# Reading the interface between a minibinder and YncA

An arginine sits on a loop of YncA, an L-amino acid N-acyltransferase from Bacillaceae, offering a partner both a long side chain to lean on and a charged tip for hydrogen bonds. Our 68-residue, three-helix minibinder meets it mainly through the loop after helix 2. All structures and binding effects here are computational predictions, not measurements.

Target: MVRIRKAAIDEAEAIAKVSVDSWFSTYRGIIPEKILDKITYQQRSAAFKKRLVDPQHYIFVAETTDGQIVGFVNGGPERSGDYPYNGEIYSLYILDEYHHLQIGRKLVRAIAEQLQTDGCDSLLVWVLEENPAKGFYEHLGAKPVDRNYLAELEAFETALGWAEVDHLL

Starting binder: MSKEEELRERVRKIAEEYREELLEIFKDDPNPTLEDVKLILPLAGDMPFFELFRELAEELYEIIKENR

In silico complex, binder last:
Amino acid sequence: MVRIRKAAIDEAEAIAKVSVDSWFSTYRGIIPEKILDKITYQQRSAAFKKRLVDPQHYIFVAETTDGQIVGFVNGGPERSGDYPYNGEIYSLYILDEYHHLQIGRKLVRAIAEQLQTDGCDSLLVWVLEENPAKGFYEHLGAKPVDRNYLAELEAFETALGWAEVDHLL
Amino acid sequence: MSKEEELRERVRKIAEEYREELLEIFKDDPNPTLEDVKLILPLAGDMPFFELFRELAEELYEIIKENR
């Protein structure tokens, strides 16, 4: 059993742990080890401290009954300005052992509700095509918006979008 | 200001936000490459890999080179 809530300002370290651990499990074998090895818990914690006090950067966490943070989503305004979507999911990560608890759907709903309160009526998310999260977003009704080739990875990244955020609520 | 100049200014402003973080990540790397910066930025910045943020990587790479 998990609950979904806004992240607290003092939770940067817990969120960074989920981010780094999920990042390694997701991208090992895709991104060179020398790059992955440059990311530390300390560096990510410092980054999340800045994001937690940014009023346009929303972070929601999934918390177990014993207080462990096992997943998070962050998002805010769409950053490129190139698409007819005004909100964006920046990251969604859940520890591998918790994927079976529908946590991802609950996190996406939480940030969609927040962004709608801010006047966003549409959401965009970018995902590597090889990342299983692509199928997860499509299952939630996201549709393809754009696609970019990433020569450094010899892979594609896809923008998926919900034209009407109400479909996630 | 042209659209290209507006993009370049936006990229420069974002690069200043990440300047210290990227300099810290690369402080002990004797030979960072642009490819290294392009690959680290999505991790460090929670950014997609797409073209706008690749231009950001180029700007940050120049900052890293200038501070060595």

That arginine is the target's R79. Each mutant is made from the best binder so far, the incumbent, and compared with it.

## P42F and A44V

In binder helix 2, P42 has no steady contact, while the A44 backbone hydrogen-bonds to target R44 and R51. Relative to the start, these mutations make a far better predicted binder, and both carry forward.

F42 nestles against target Y27, I31, L128 and L153, and V44 against target I39 and R44. Filling hydrophobic space probably helps, as might removing a helical proline, but the credit cannot be divided.

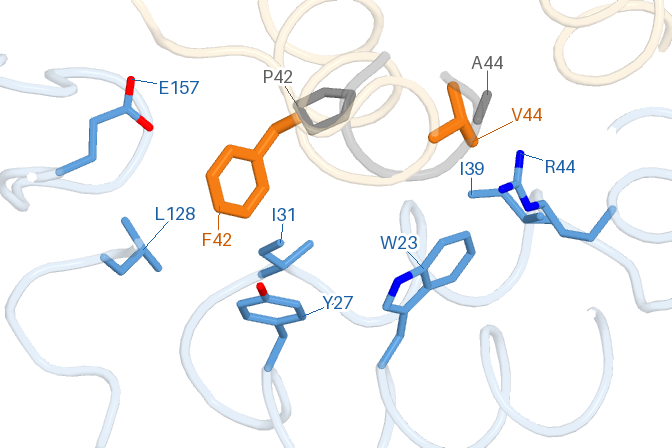
P42F and A44V near target Y27, I31, I39 and R44, with old side chains gray, new ones orange and target residues blue. In every panel, a dashed line is a polar contact in that particular model; a bond that most other predictions lack is treated as absent in the text.

## D46N and F49W

In the binder loop, D46 touches target Y90, hydrogen-bonds to target S91 and holds R79 through its backbone; F49 lies against target L150 and E152. Predicted binding strength seems level with the incumbent, which stays.

N46 loses the S91 bond, while W49 keeps the packing and adds a backbone bond to target N148. The effects may be small or may cancel.

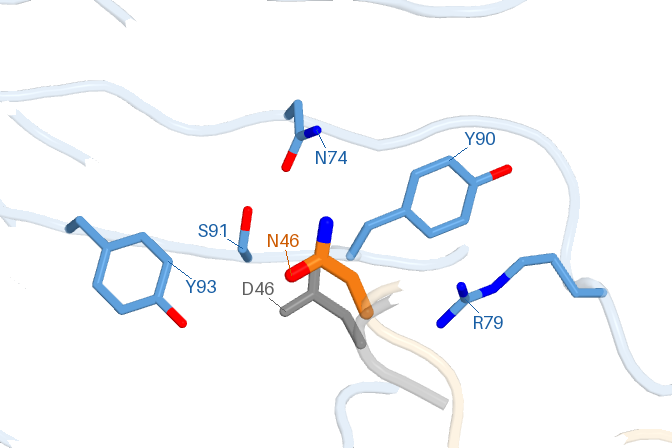
D46N beside target R79, Y90 and S91.

## M47I and F50N

In the same loop, M47 grazes target R79 and F50 rests on target S80. The modelled interaction becomes neither stronger nor weaker, so neither mutation is kept.

I47 still grazes R79, and N50 only brushes target S80 and N148. Neither original side chain appears essential.

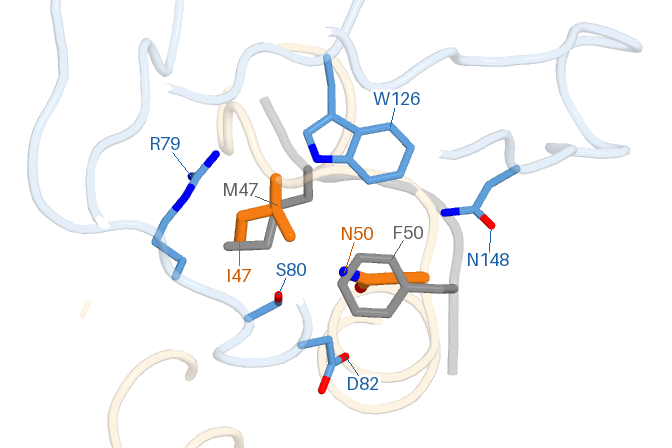
M47I and F50N near target R79, S80 and N148.

## G45Q and D46N

G45 ends binder helix 2 with a backbone bond to target R79, and D46 engages target R79, Y90 and S91. Here the prediction is that binding is sharply down, and the incumbent stays.

The mutant cannot be placed reliably on the target. Since D46N is tolerated alongside F49W, suspicion falls on G45Q: this turn may need glycine's small size or backbone freedom.

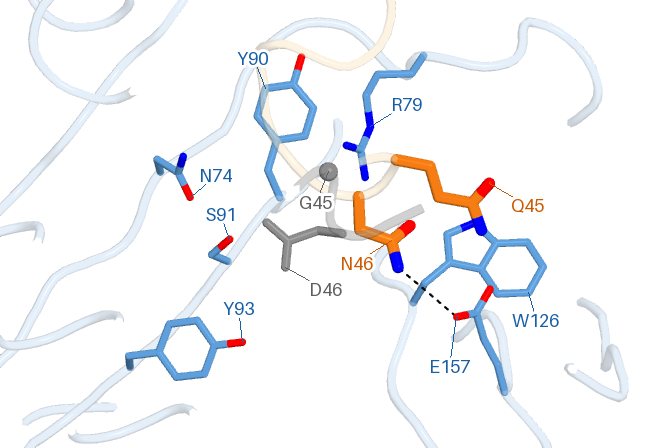
G45Q and D46N with target R79, Y90, S91 and W126.

## K38E and M47F

The binder's K38, in helix 2, forms a salt bridge with target E152, while M47 skims target R79. The computed affinity about equals that of the incumbent, which is retained.

E38 still touches E152 despite their like charges, and F47 finds no steady partner. That salt bridge apparently contributes little, perhaps because water screens it.

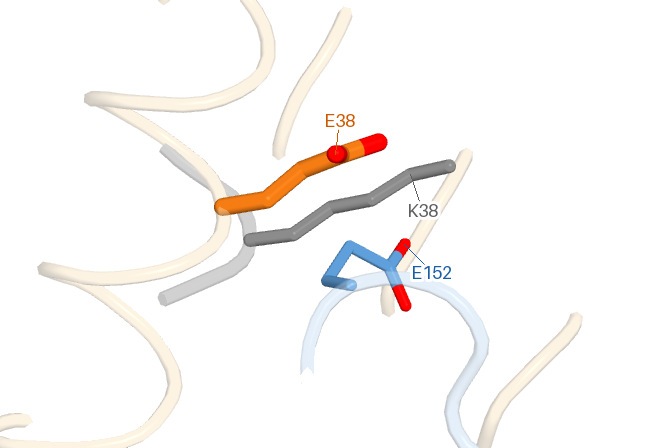
Binder K38E beside target E152.

## F42I and D46F

Binder F42 contacts target Y27, I31, L128 and L153, and D46 sits against target Y90 and S91. The mutations make a poorer predicted binder than the incumbent and are dropped.

I42 retains only L153, while F46 gives up its hydrogen bonds and leans on target R79. Either the shorter reach or the lost polar contacts could be responsible.

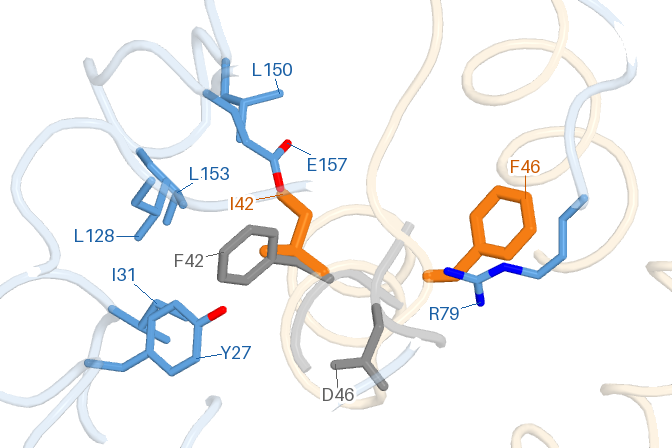
F42I and D46F among target Y27, I31, R79 and L153.

## I14Y and F50S

I14, in binder helix 1, makes no lasting contact, and F50 rests on target S80. Predicted binding strength is higher than for the incumbent, so this mutant takes over.

Y14 reaches target R79, S50 has no steady partner, and binder F49 gains a backbone bond to target N148. A ring against arginine is an attractive explanation, though a smaller residue 50 may also let the loop settle.

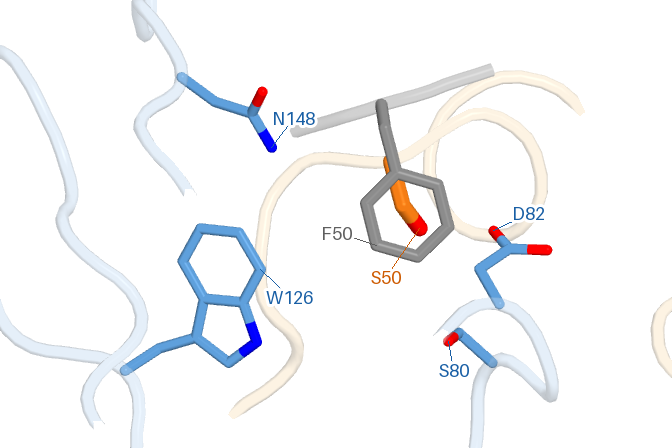
F50S near target S80, W126 and N148.

## F26Y and V44L

F26, in binder helix 1, lies against the target's K38, and V44 against target I39 and R44. The modelled interaction is weaker than the incumbent's, and the pair is discarded.

Y26 preserves its contact. L44 keeps its backbone bonds and still touches I39, but no longer packs against R44, suggesting that leucine's shape fits less well than valine's.

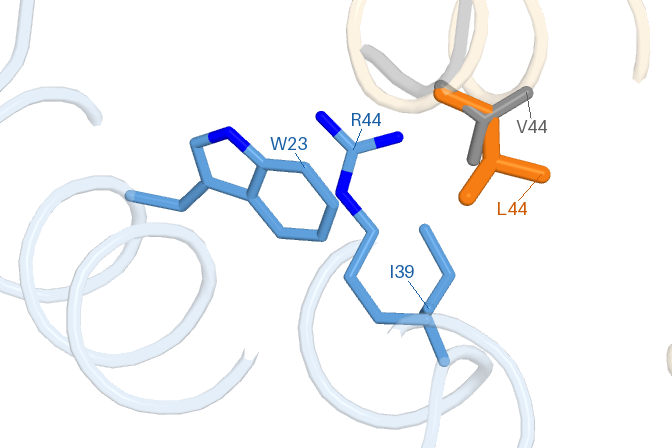
V44L beside target W23, I39 and R44.

## F26Y and L52W

Binder F26 touches target K38, while L52, in helix 3, brushes target R79 and S80. The prediction has binding down, leaving the incumbent in place.

Y26 again keeps its contact and W52 settles on R79, but binder E35 and L39 lose their packing against target E152. The bulky indole may nudge helix 2 out of position, although new salt bridges elsewhere complicate that reading.

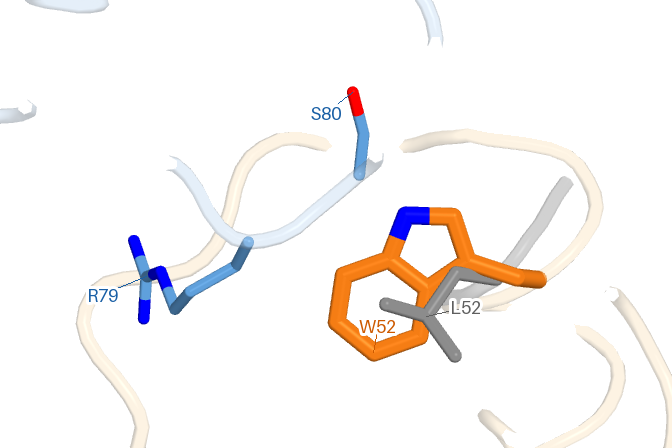
L52W beside target R79 and S80.

## R10L and F42L

R10, in binder helix 1, hydrogen-bonds to the backbone of target R79 and S80; F42 currently contacts target Y27, I31, L150 and L153. The expected affinity trails that of the incumbent, which stands.

L10 cannot make those bonds, and L42 retains only L153. Leucine and isoleucine both seem to lack the ring's reach at 42, though neither is tested alone.

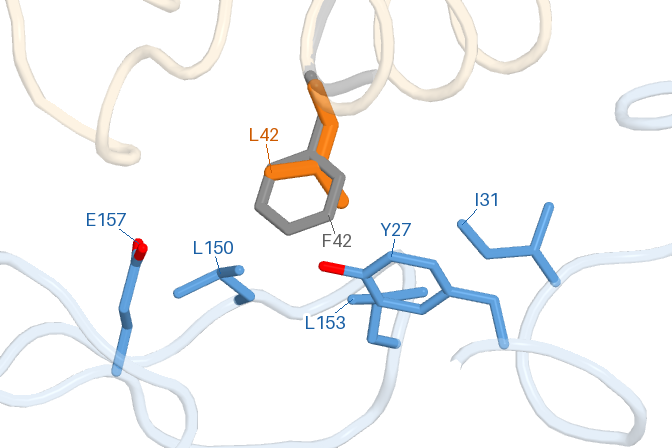
F42L among target Y27, I31, L150 and L153.

## S50T and E59A

Neither S50 in the binder loop nor E59 in helix 3 steadily touches the target. The mutations make a better predicted binder, which becomes the incumbent.

T50 packs against target S80 and W126, and neighbouring F49 adds packing with target L128 and N148. Threonine's extra methyl plausibly seats the loop. A59 makes no steady contact, but could contribute indirectly by favoring helix.

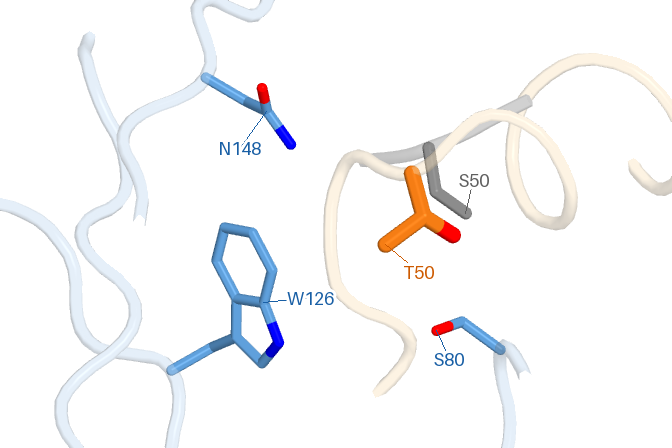
S50T beside target S80, W126 and N148.

## Y14D and E17D

In binder helix 1, Y14 leans on target R79 and E17 just reaches target K50. Computed binding strength seems lower than for the incumbent, so neither mutation stays.

D17 keeps the glancing contact, but D14 loses R79, and binder F49 sheds some packing. Removing the tyrosine is the likelier cause, though aspartates may also destabilize the helix.

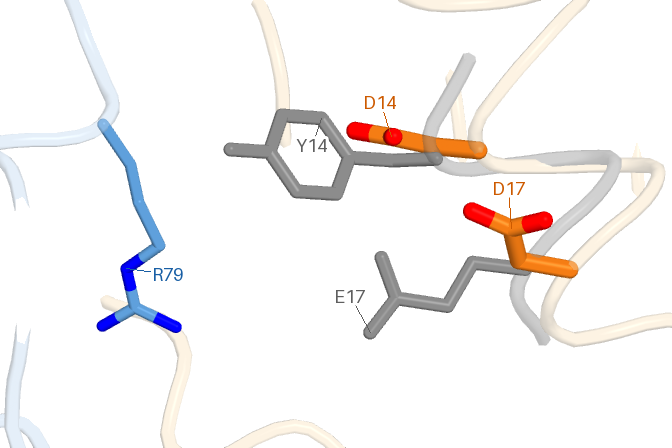
Y14D and E17D with target R79.

## E21K and R54V

E21, in binder helix 1, forms a salt bridge with target R44; R54, in helix 3, now has no steady partner. The predicted interaction is weaker, and the incumbent holds.

K21 merely brushes target Q43 and A47, and V54 stays out of contact. The likely cost is replacing an acid with a positive charge beside an arginine.

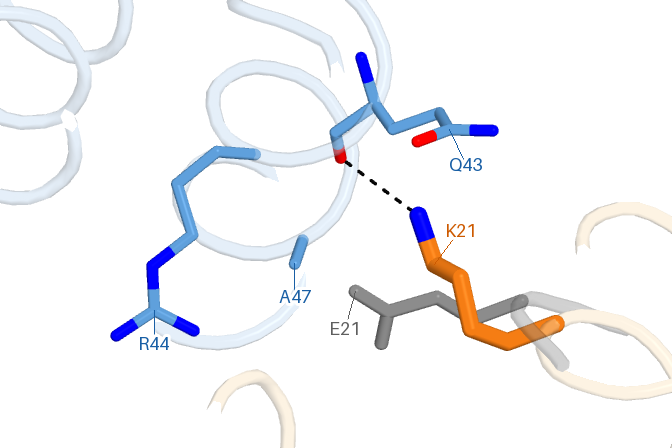
E21K near target Q43, R44 and A47.

## R10E and L43H

Binder R10 holds target R79 and S80, while L43, in helix 2, sits among target W23, Y27, I31 and I39. The call is that predicted binding is far down, and the pair is rejected.

E10 loses the hydrogen bond to the R79 backbone, and H43 keeps only W23 and I39. Binder F42 and V44 also lose packing. A polar ring probably suits this greasy patch badly, but the charge reversal may share the blame.

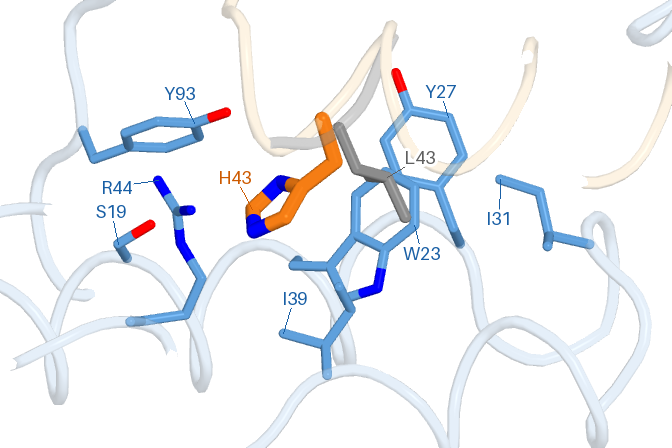
L43H among target W23, Y27, I31 and I39.

## F26Y and E35A

Binder F26 rests on target K38, and E35, in helix 2, on target E152. The modelled affinity roughly matches that of the incumbent, which remains.

Y26 packs as before, while A35 scarcely reaches E152. Both positions look tolerant, which points to V44L and L52W as the likelier liabilities in the earlier F26Y mutants.

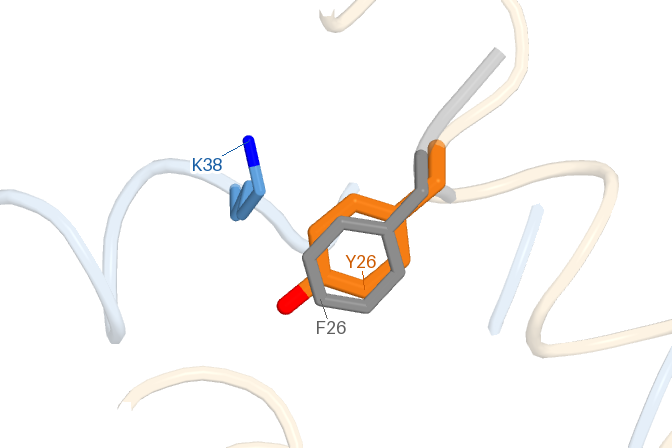
F26Y beside target K38.

## D46E and L52E

Binder D46 now pairs with target R51 as well as engaging target R79, Y90 and S91, and L52 lies against R79. The mutant is predicted to be a poorer binder than the incumbent and is set aside.

E46 keeps those contacts and adds a hydrogen bond to target N74. E52 leaves R79, as does binder Y14, and R10 loses its bond there. Loosening around that arginine seems the better explanation, though the longer acid at 46 is not cleared.

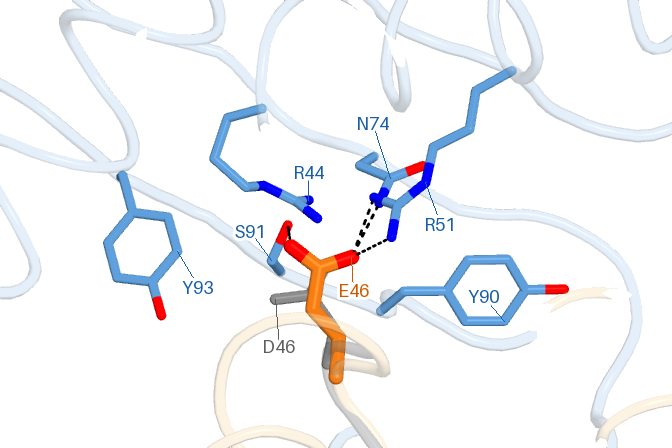
D46E among target R51, N74, Y90 and S91.

## E21K and L52T

Binder E21 pairs with target R44, and L52 leans on target R79. Predicted binding strength is far lower than for the incumbent, which stays.

K21 only grazes target A47, and T52 has no steady contact. The drop exceeds that with E21K and R54V, suggesting that losing the leucine adds to the cost of breaking the salt bridge.

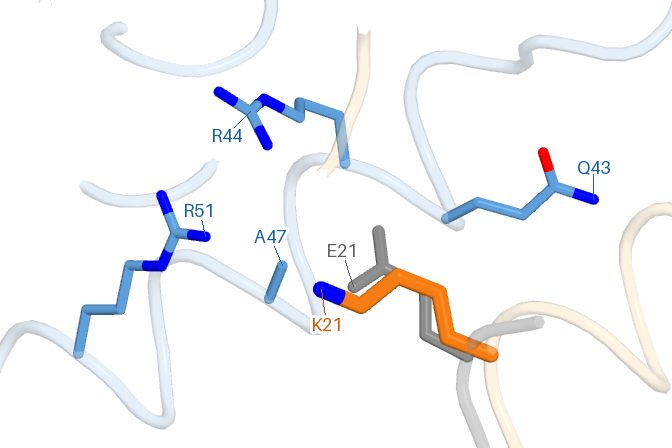
E21K near target R44, A47 and R51.

## D36R and M47Y

D36, in binder helix 2, forms a salt bridge with target K34 and touches target I35; M47 skims target R79. The computed interaction is much weaker than the incumbent's, and neither mutation is kept.

The binder shifts, with R36 hydrogen-bonding to target T40 and Q43 and Y47 resting on R79. Repulsion from K34 plausibly drives the move, though the tyrosine could contribute.

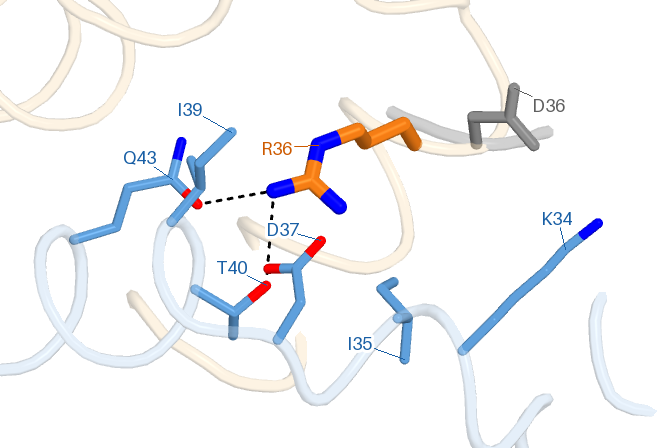
D36R near target K34, I35, T40 and Q43.

## The design with I14Y, P42F, A44V, F50T and E59A

The best design overall is the S50T and E59A mutant, which inherits P42F, A44V and I14Y. It is predicted to bind far better than the start, with a confidently modelled interface.

Final binder: MSKEEELRERVRKYAEEYREELLEIFKDDPNPTLEDVKLILFLVGDMPFTELFRELAEALYEIIKENR

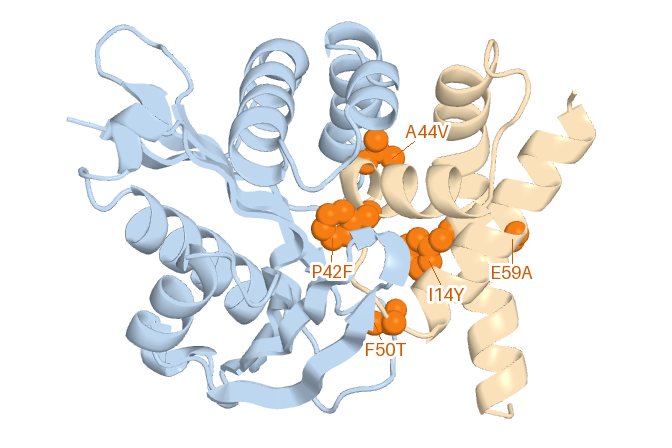
The final complex, with the target pale blue, the binder pale orange and side chains that differ from the start as orange spheres.

## What YncA wants from a binder

The predictions favor a hydrophobic face on binder helix 2: phenylalanine at 42, leucine at 43 and valine at 44, covering target W23, Y27, I31, I39 and L153. In the turn and loop that follow, they favor keeping G45 and D46, with F49 against target L128 and L150 and threonine at 50 against target S80 and W126.

Around target R79, the favored binder supplies a hydrogen-bonding arginine at 10, tyrosine at 14 and leucine at 52. Acids at binder 21 and 36 complement target R44 and K34. Binder positions 26, 35, 38 and 47 appear more forgiving.

Because the mutations come in pairs, these assignments remain inferences. With that caution, the predictions argue against a large side chain at 45, aliphatic replacements at 42, histidine at 43, leucine at 44, positive charge at 21 or 36, and polar or very bulky residues at 52.